Engineer: A loop phenylalanine stands out at this site on a bacterial DUF2187 domain-containing protein. The target reads: MLYVGDLVKIIKIGNPNFGELGRVKELRSAVDDKWALVQTKDDEDYYRISELVMEQRHIPVEGVMEGEAL

The starting antibody Fv reads: VH: QVQLVQSGAEVKKPGSSVKVSCKASGGSISNDIIGWVRQAPGQGLEWMGVILAANGYTDYPQRFQGRVTITADESTATAYMELRSLRSDDTAVYYCARFQVLSPSSFYFDYWGQGTLVTVSS VL: DIQMTQSPSSLSASVGDRVTITCRASDMSKHGLNWYQHKPGEAPKLLIYSDSNLYTGVPSRFSGSGSGTDFTLTINNLQPEDFATYYCQQLLSDTISFGGGTKVEIK

How do they meet?

Analyst: That residue, target Phe18, is cradled by heavy CDR-H3 and the light chain, while CDR-H2 covers target Ile11, Ile13 and Ser50. Each chain is numbered sequentially; binder residues are marked heavy or light, and the rest belong to the target. All structures and binding effects here are computed predictions, not laboratory measurements.

Engineer: The first round makes heavy Ser103Lys, heavy Pro104Ile and light Ile96Val. The serine grazes Gly19, the proline rests on Gly19 and Glu20, and the isoleucine meets Ile13. What happens?

Analyst: The variant scores far below the start, which remains the template. It has no reliable placement; losing proline's rigidity may unsettle CDR-H3, but the edits cannot be separated.

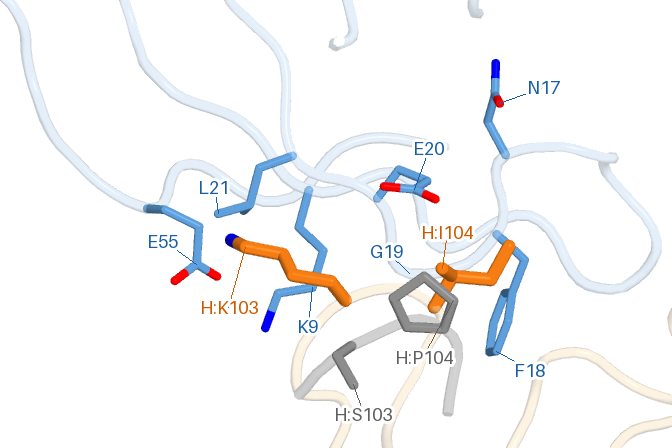
Heavy Pro104Ile and Ser103Lys near target Gly19 and Glu20, overlaid on the earlier pose, with old side chains gray, new ones orange and target residues blue. Throughout, dashed lines are the polar contacts of just the one model drawn; the discussion ignores those that don't recur across predictions.

Engineer: What about heavy Tyr57Ser and Leu102Arg? The tyrosine hydrogen-bonds to the Ile11 and Ile13 backbones and touches Ile11, Lys12, Ser50 and Glu51. The leucine brushes Lys9 and Gly19.

Analyst: They are predicted to impair binding and are dropped. The pose is uncertain, but serine probably cannot span the ring's surface, and arginine may repel Lys9.

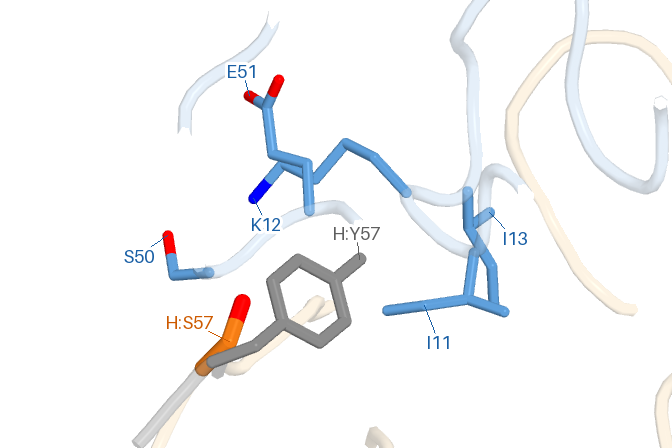
Heavy Tyr57Ser beside target Ile11, Lys12, Ile13, Ser50 and Glu51.

Engineer: And heavy Leu52Tyr with Asn55Thr? The leucine touches Ile11; the asparagine lies against Ser50, bonding to its backbone and that of target Leu52.

Analyst: The modelled interaction gets stronger, so this becomes the template. Heavy Tyr52 reaches Val53 as well as Ile11, and heavy Thr55 keeps only the Ser50 bond. Wider hydrophobic coverage may outweigh the lost bond.

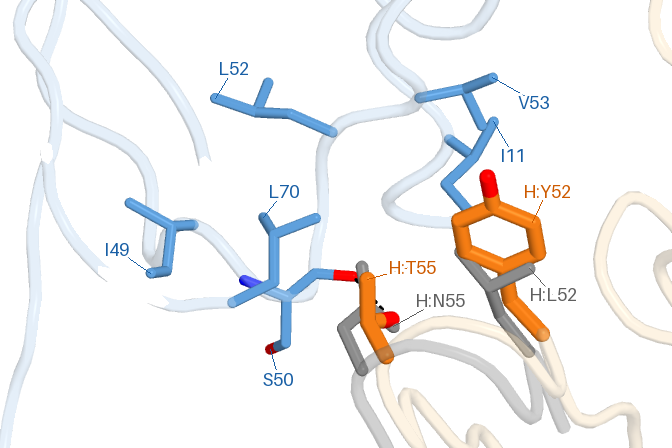
Heavy Asn55Thr and Leu52Tyr near target Ile11, Ser50, Leu52 and Val53.

Engineer: Next come heavy Val101Ile and Leu102Asn. The valine contacts Lys9 and Phe18, its backbone bonding to Lys9; the leucine skims Lys9 and Gly19.

Analyst: The pair is predicted to be harmless but no better, so the template stays. Heavy Ile101 adds Ile11, apparently to little effect, and heavy Asn102 remains peripheral.

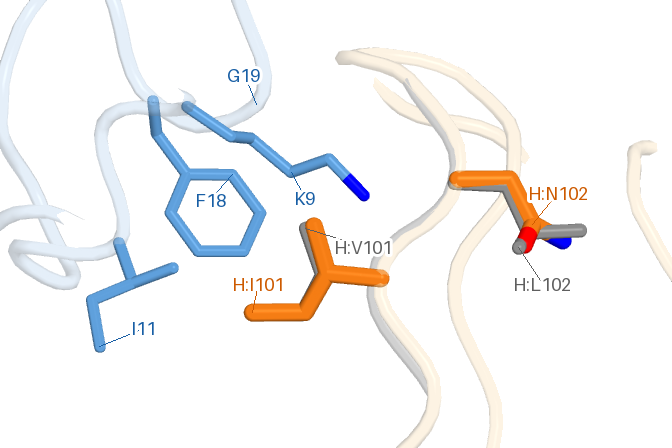
Heavy Val101Ile and Leu102Asn near target Lys9, Ile11, Phe18 and Gly19.

Engineer: Suppose that same valine takes heavy Val101Phe, alongside heavy Thr58Ile, where threonine has no steady target contact?

Analyst: This scores above the template and replaces it. Heavy Phe101 keeps the backbone bond and touches Lys9, Ile11 and Phe18, while heavy Ile58 stays off the target. Heavy Tyr57 loses its Ile11 bond but settles against Ile13. The ring may fill space better, though isoleucine had the same partners, so contacts alone don't explain the gain.

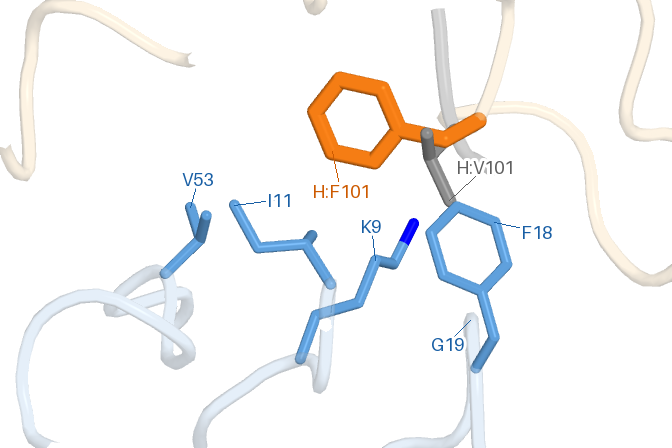
Heavy Val101Phe among target Lys9, Ile11, Phe18 and Val53.

Engineer: How do heavy Ile33Leu, heavy Phe107Asn and light Ser93Gly fare? The isoleucine touches Ile11 and Phe18, the phenylalanine Phe18 and Gly19, and the serine just reaches Gly14.

Analyst: They are predicted to boost binding and are carried forward. Heavy Leu33 and Asn107 retain only Phe18, and light Gly93 still grazes Gly14. However, heavy Phe101 gains Val53 and heavy Pro104 regains Gly19 and Glu20, suggesting that CDR-H3 seats better. No single edit can be credited.

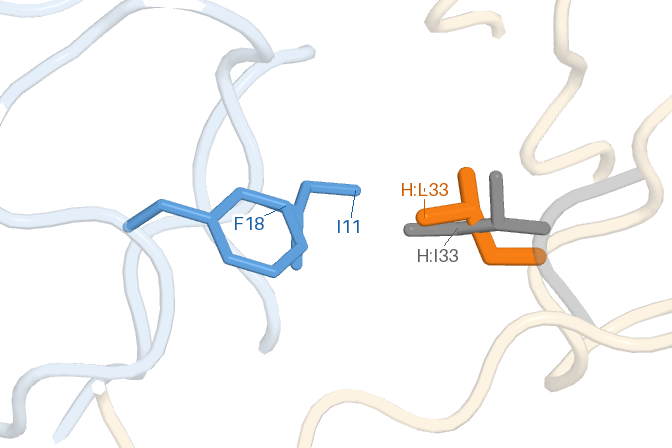
Heavy Ile33Leu near target Ile11 and Phe18.

Engineer: Now heavy Thr55Glu and Asp59Pro? The threonine bonds to the Ser50 backbone, and the aspartate brushes Ile13.

Analyst: The modelled interaction gets much weaker, with no dependable pose, and both are discarded. Glutamate cannot donate threonine's hydrogen bond, and proline may distort CDR-H2.

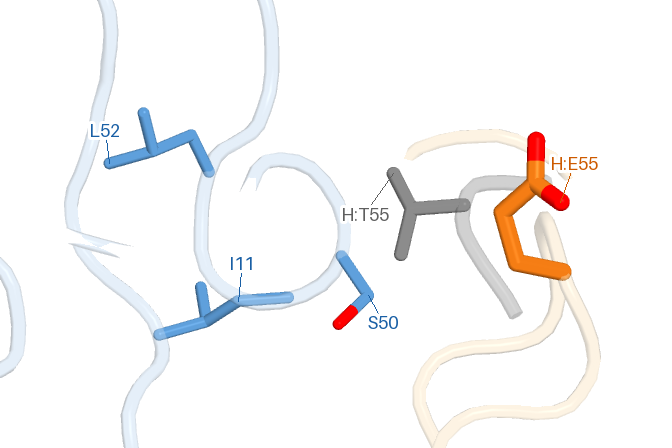
Heavy Thr55Glu near target Ile11, Ser50 and Leu52.

Engineer: Take heavy Asn107Met, light Gly93Ala and light Asp94Asn. The asparagine touches Phe18; the glycine skims Gly14, and the aspartate Ile13 and Gly14.

Analyst: These are predicted to be very harmful, so the template holds. Heavy Met107 keeps Phe18, light Ala93 loses contact, and light Asn94 leans on Gly14. Heavy Phe101 leaves Val53, but such modest shifts hardly explain the drop.

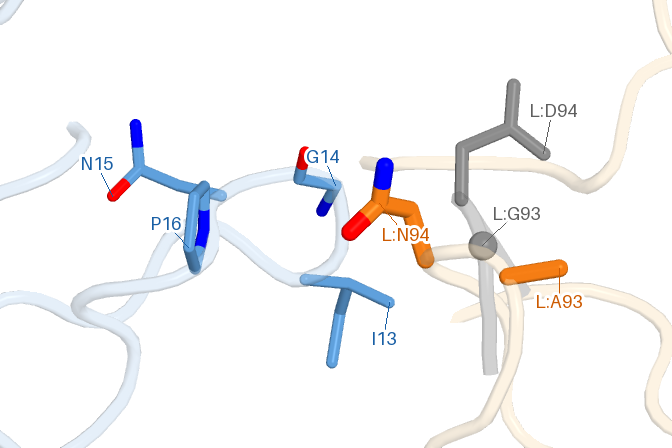
Light Asp94Asn and Gly93Ala by target Ile13, Gly14, Asn15 and Pro16.

Engineer: What of heavy Pro104Asn and Asn107Ile, where proline covers Gly19 and Glu20 and asparagine meets Phe18?

Analyst: They score far below the template and are set aside. Heavy Asn104 only grazes the proline's partners, heavy Ile107 keeps Phe18, and heavy Phe101 again loses Val53. CDR-H3 may have loosened.

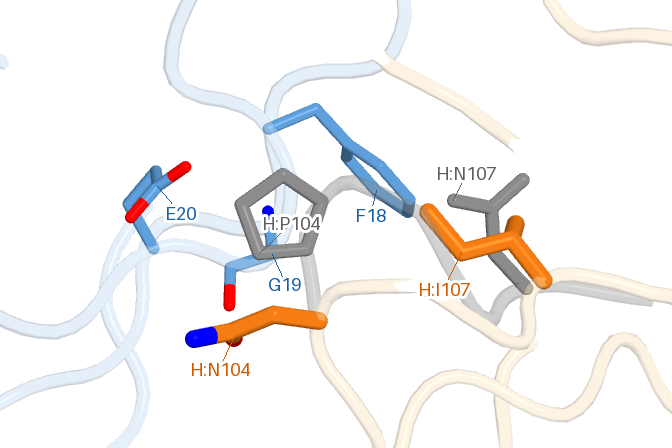
Heavy Pro104Asn and Asn107Ile near target Phe18, Gly19 and Glu20.

Engineer: Another round combines heavy Val50Met, heavy Pro104Leu and light Lys30Met. The valine brushes Ile13, the proline sits as before, and the lysine touches Pro16.

Analyst: It is predicted to diminish binding sharply and is not kept. Heavy Met50 meets Ile13, but light Ile96 loses it. Heavy Leu104 holds only Glu20, and light Met30 leaves the target. Extra hydrophobic bulk seems a poor substitute for fit.

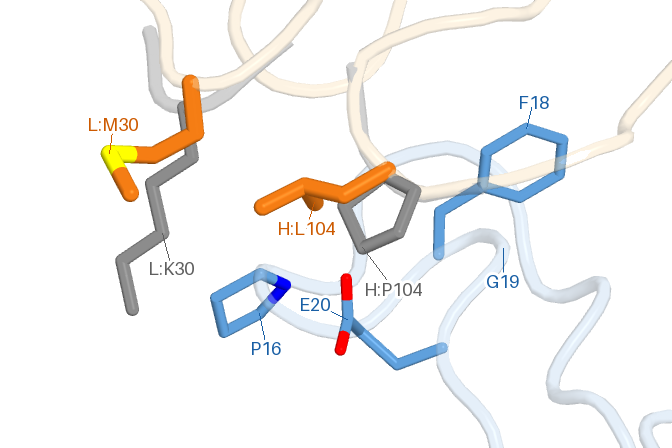
Heavy Pro104Leu and light Lys30Met near target Pro16, Phe18, Gly19 and Glu20.

Engineer: And heavy Asp59Gln, Ser103Gly and Pro104Val? The aspartate skims Ile13, the serine Phe18 and Gly19, and the proline covers Gly19 and Glu20.

Analyst: The modelled interaction gets weaker, leaving the template in place. Heavy Gln59 bonds to the Ile13 backbone, heavy Gly103 to Gly19's and light His31 to Asn15's, yet heavy Val104 touches only Glu20. Added loop flexibility may cost more than those bonds repay.

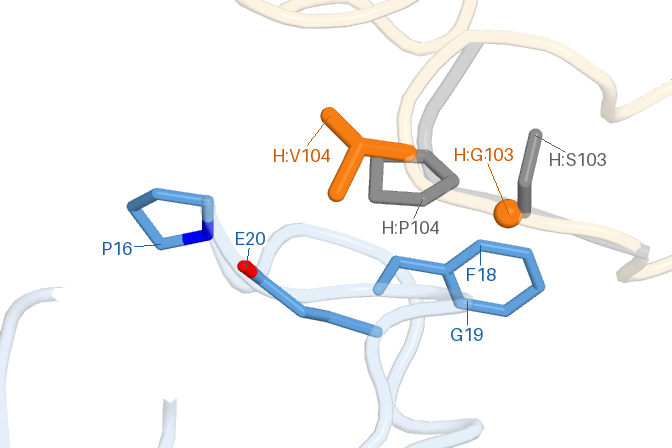
Heavy Pro104Val and Ser103Gly near target Phe18, Gly19 and Glu20.

Engineer: Consider heavy Tyr57Asn with light His31Met. The tyrosine spans Ile11 to Ile13, Ser50 and Glu51, bonding to the Ile13 backbone; the histidine touches Phe18.

Analyst: The variant scores far below the template and is dropped. It cannot be placed with confidence, perhaps because both Ile13 and Phe18 lose a ring partner.

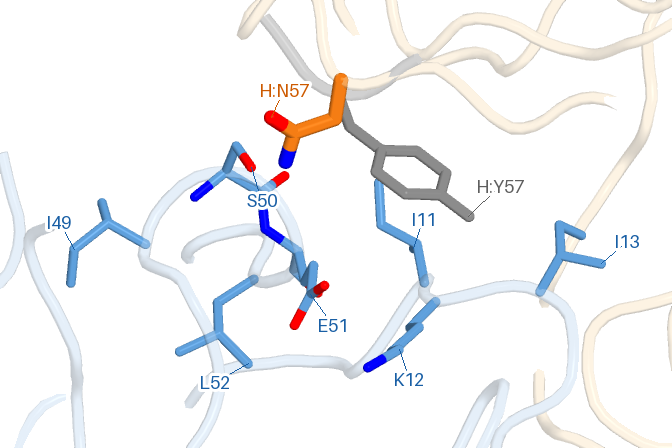
Heavy Tyr57Asn, overlaid on the earlier pose, near target Ile11, Lys12, Ile13, Ser50 and Glu51.

Engineer: What if that tyrosine takes heavy Tyr57Phe, with heavy Thr55Tyr replacing the threonine bonded to Ser50?

Analyst: This is predicted to impair binding severely and is not adopted. The pose is unreliable. Phenylalanine lacks the hydroxyl for bonding to Ile13, though the bulk at heavy 55 could also be responsible.

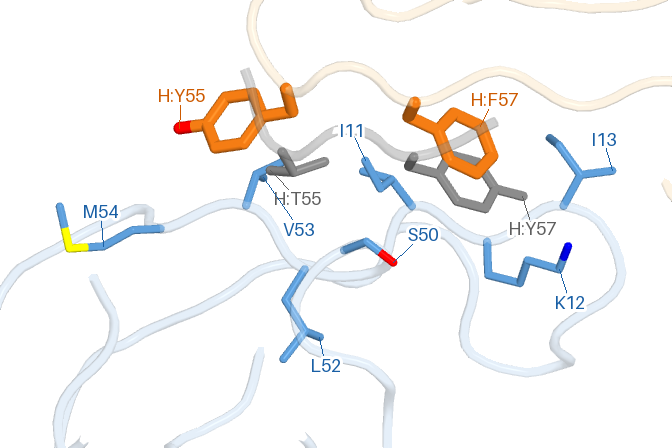
Heavy Tyr57Phe and Thr55Tyr near target Ile11, Ile13, Ser50 and Leu52.

Engineer: How about heavy Thr55Tyr, Tyr57Asn and Phe101Ile? The first two sit as before, and the phenylalanine covers Lys9, Ile11, Phe18 and Val53.

Analyst: The modelled interaction gets far weaker, so the template stands. Heavy Tyr55 touches Ile49 and Ser50 without bonding, heavy Asn57 contacts and bonds to Ser50 alone, and heavy Ile101 misses Val53. Heavy Asp59 gains a salt bridge to Lys12, which apparently cannot offset the lost coverage.

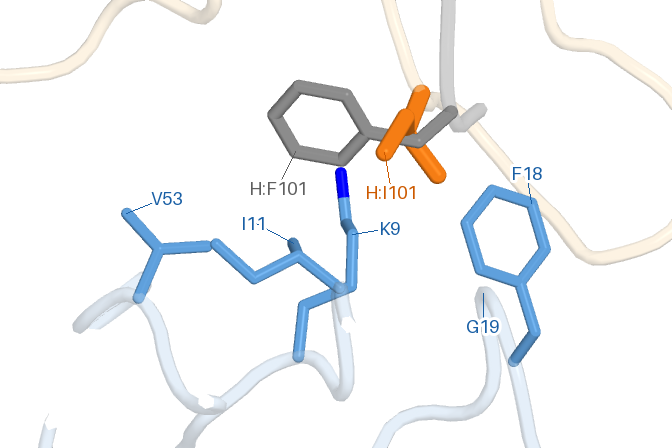
Heavy Phe101Ile among target Lys9, Ile11, Phe18 and Val53.

Engineer: And heavy Thr55Leu, Gly56Ser and Ser103Gln? The threonine bonds to Ser50, the glycine brushes it, and the serine skims Phe18 and Gly19.

Analyst: They are predicted to be strongly harmful and are left out. Heavy Leu55 touches Ser50 and Val53 but cannot make the bond, heavy Ser56 loses contact, and heavy Gln103 grazes Gly19. Heavy Tyr57 slips off Ile13 and Ser50, suggesting a disturbed CDR-H2.

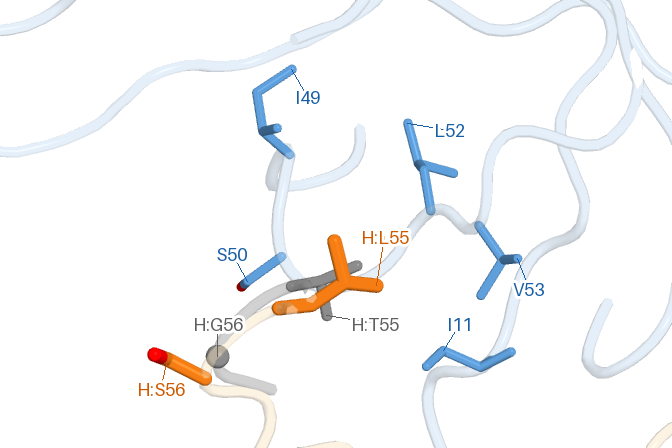
Heavy Thr55Leu and Gly56Ser near target Ile11, Ser50 and Val53.

Engineer: Which design comes out best?

Analyst: The round six template, which scores far above the start and has a confidently predicted interface. It carries heavy Ile33Leu, Leu52Tyr, Asn55Thr, Thr58Ile, Val101Phe and Phe107Asn, plus light Ser93Gly.

Its sequence is: VH: QVQLVQSGAEVKKPGSSVKVSCKASGGSISNDLIGWVRQAPGQGLEWMGVIYAATGYIDYPQRFQGRVTITADESTATAYMELRSLRSDDTAVYYCARFQFLSPSSNYFDYWGQGTLVTVSS VL: DIQMTQSPSSLSASVGDRVTITCRASDMSKHGLNWYQHKPGEAPKLLIYSDSNLYTGVPSRFSGSGSGTDFTLTINNLQPEDFATYYCQQLLGDTISFGGGTKVEIK

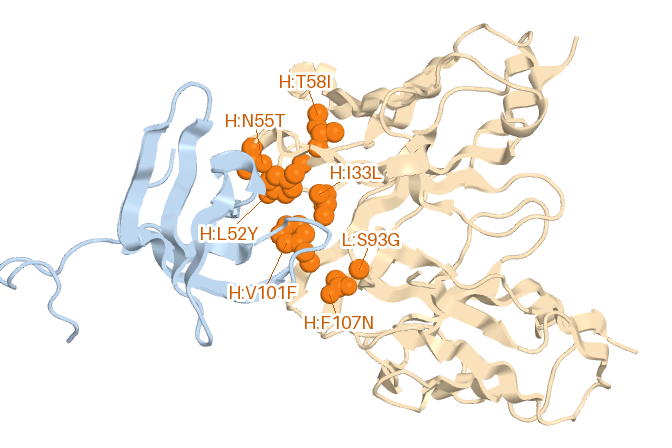
The final complex, target pale blue and binder pale orange, with changed side chains as orange spheres.

Engineer: So what does this target want?

Analyst: The predictions favor aromatic rings at heavy 52 and 101 over Ile11 and Val53, with backbone bonds from heavy 101 and 102 to Lys9. They favor tyrosine at heavy 57 along Ile11 to Ile13, a small hydrogen-bond donor at heavy 55 for Ser50, and proline at heavy 104 against Gly19 and Glu20. Phe18 sits among largely nonpolar and ring side chains, including heavy Leu33, Phe99 and Phe101 and light His31 and Leu91, with heavy Asn107 alongside. Heavy Trp47 and light Ile96 flank Ile13.

Since edits always come in groups, individual preferences are inferences. Still, the predictions argue against replacing heavy Tyr57 or Pro104, putting bulk or charge at heavy 55, or trading a snug fit for extra polar contacts.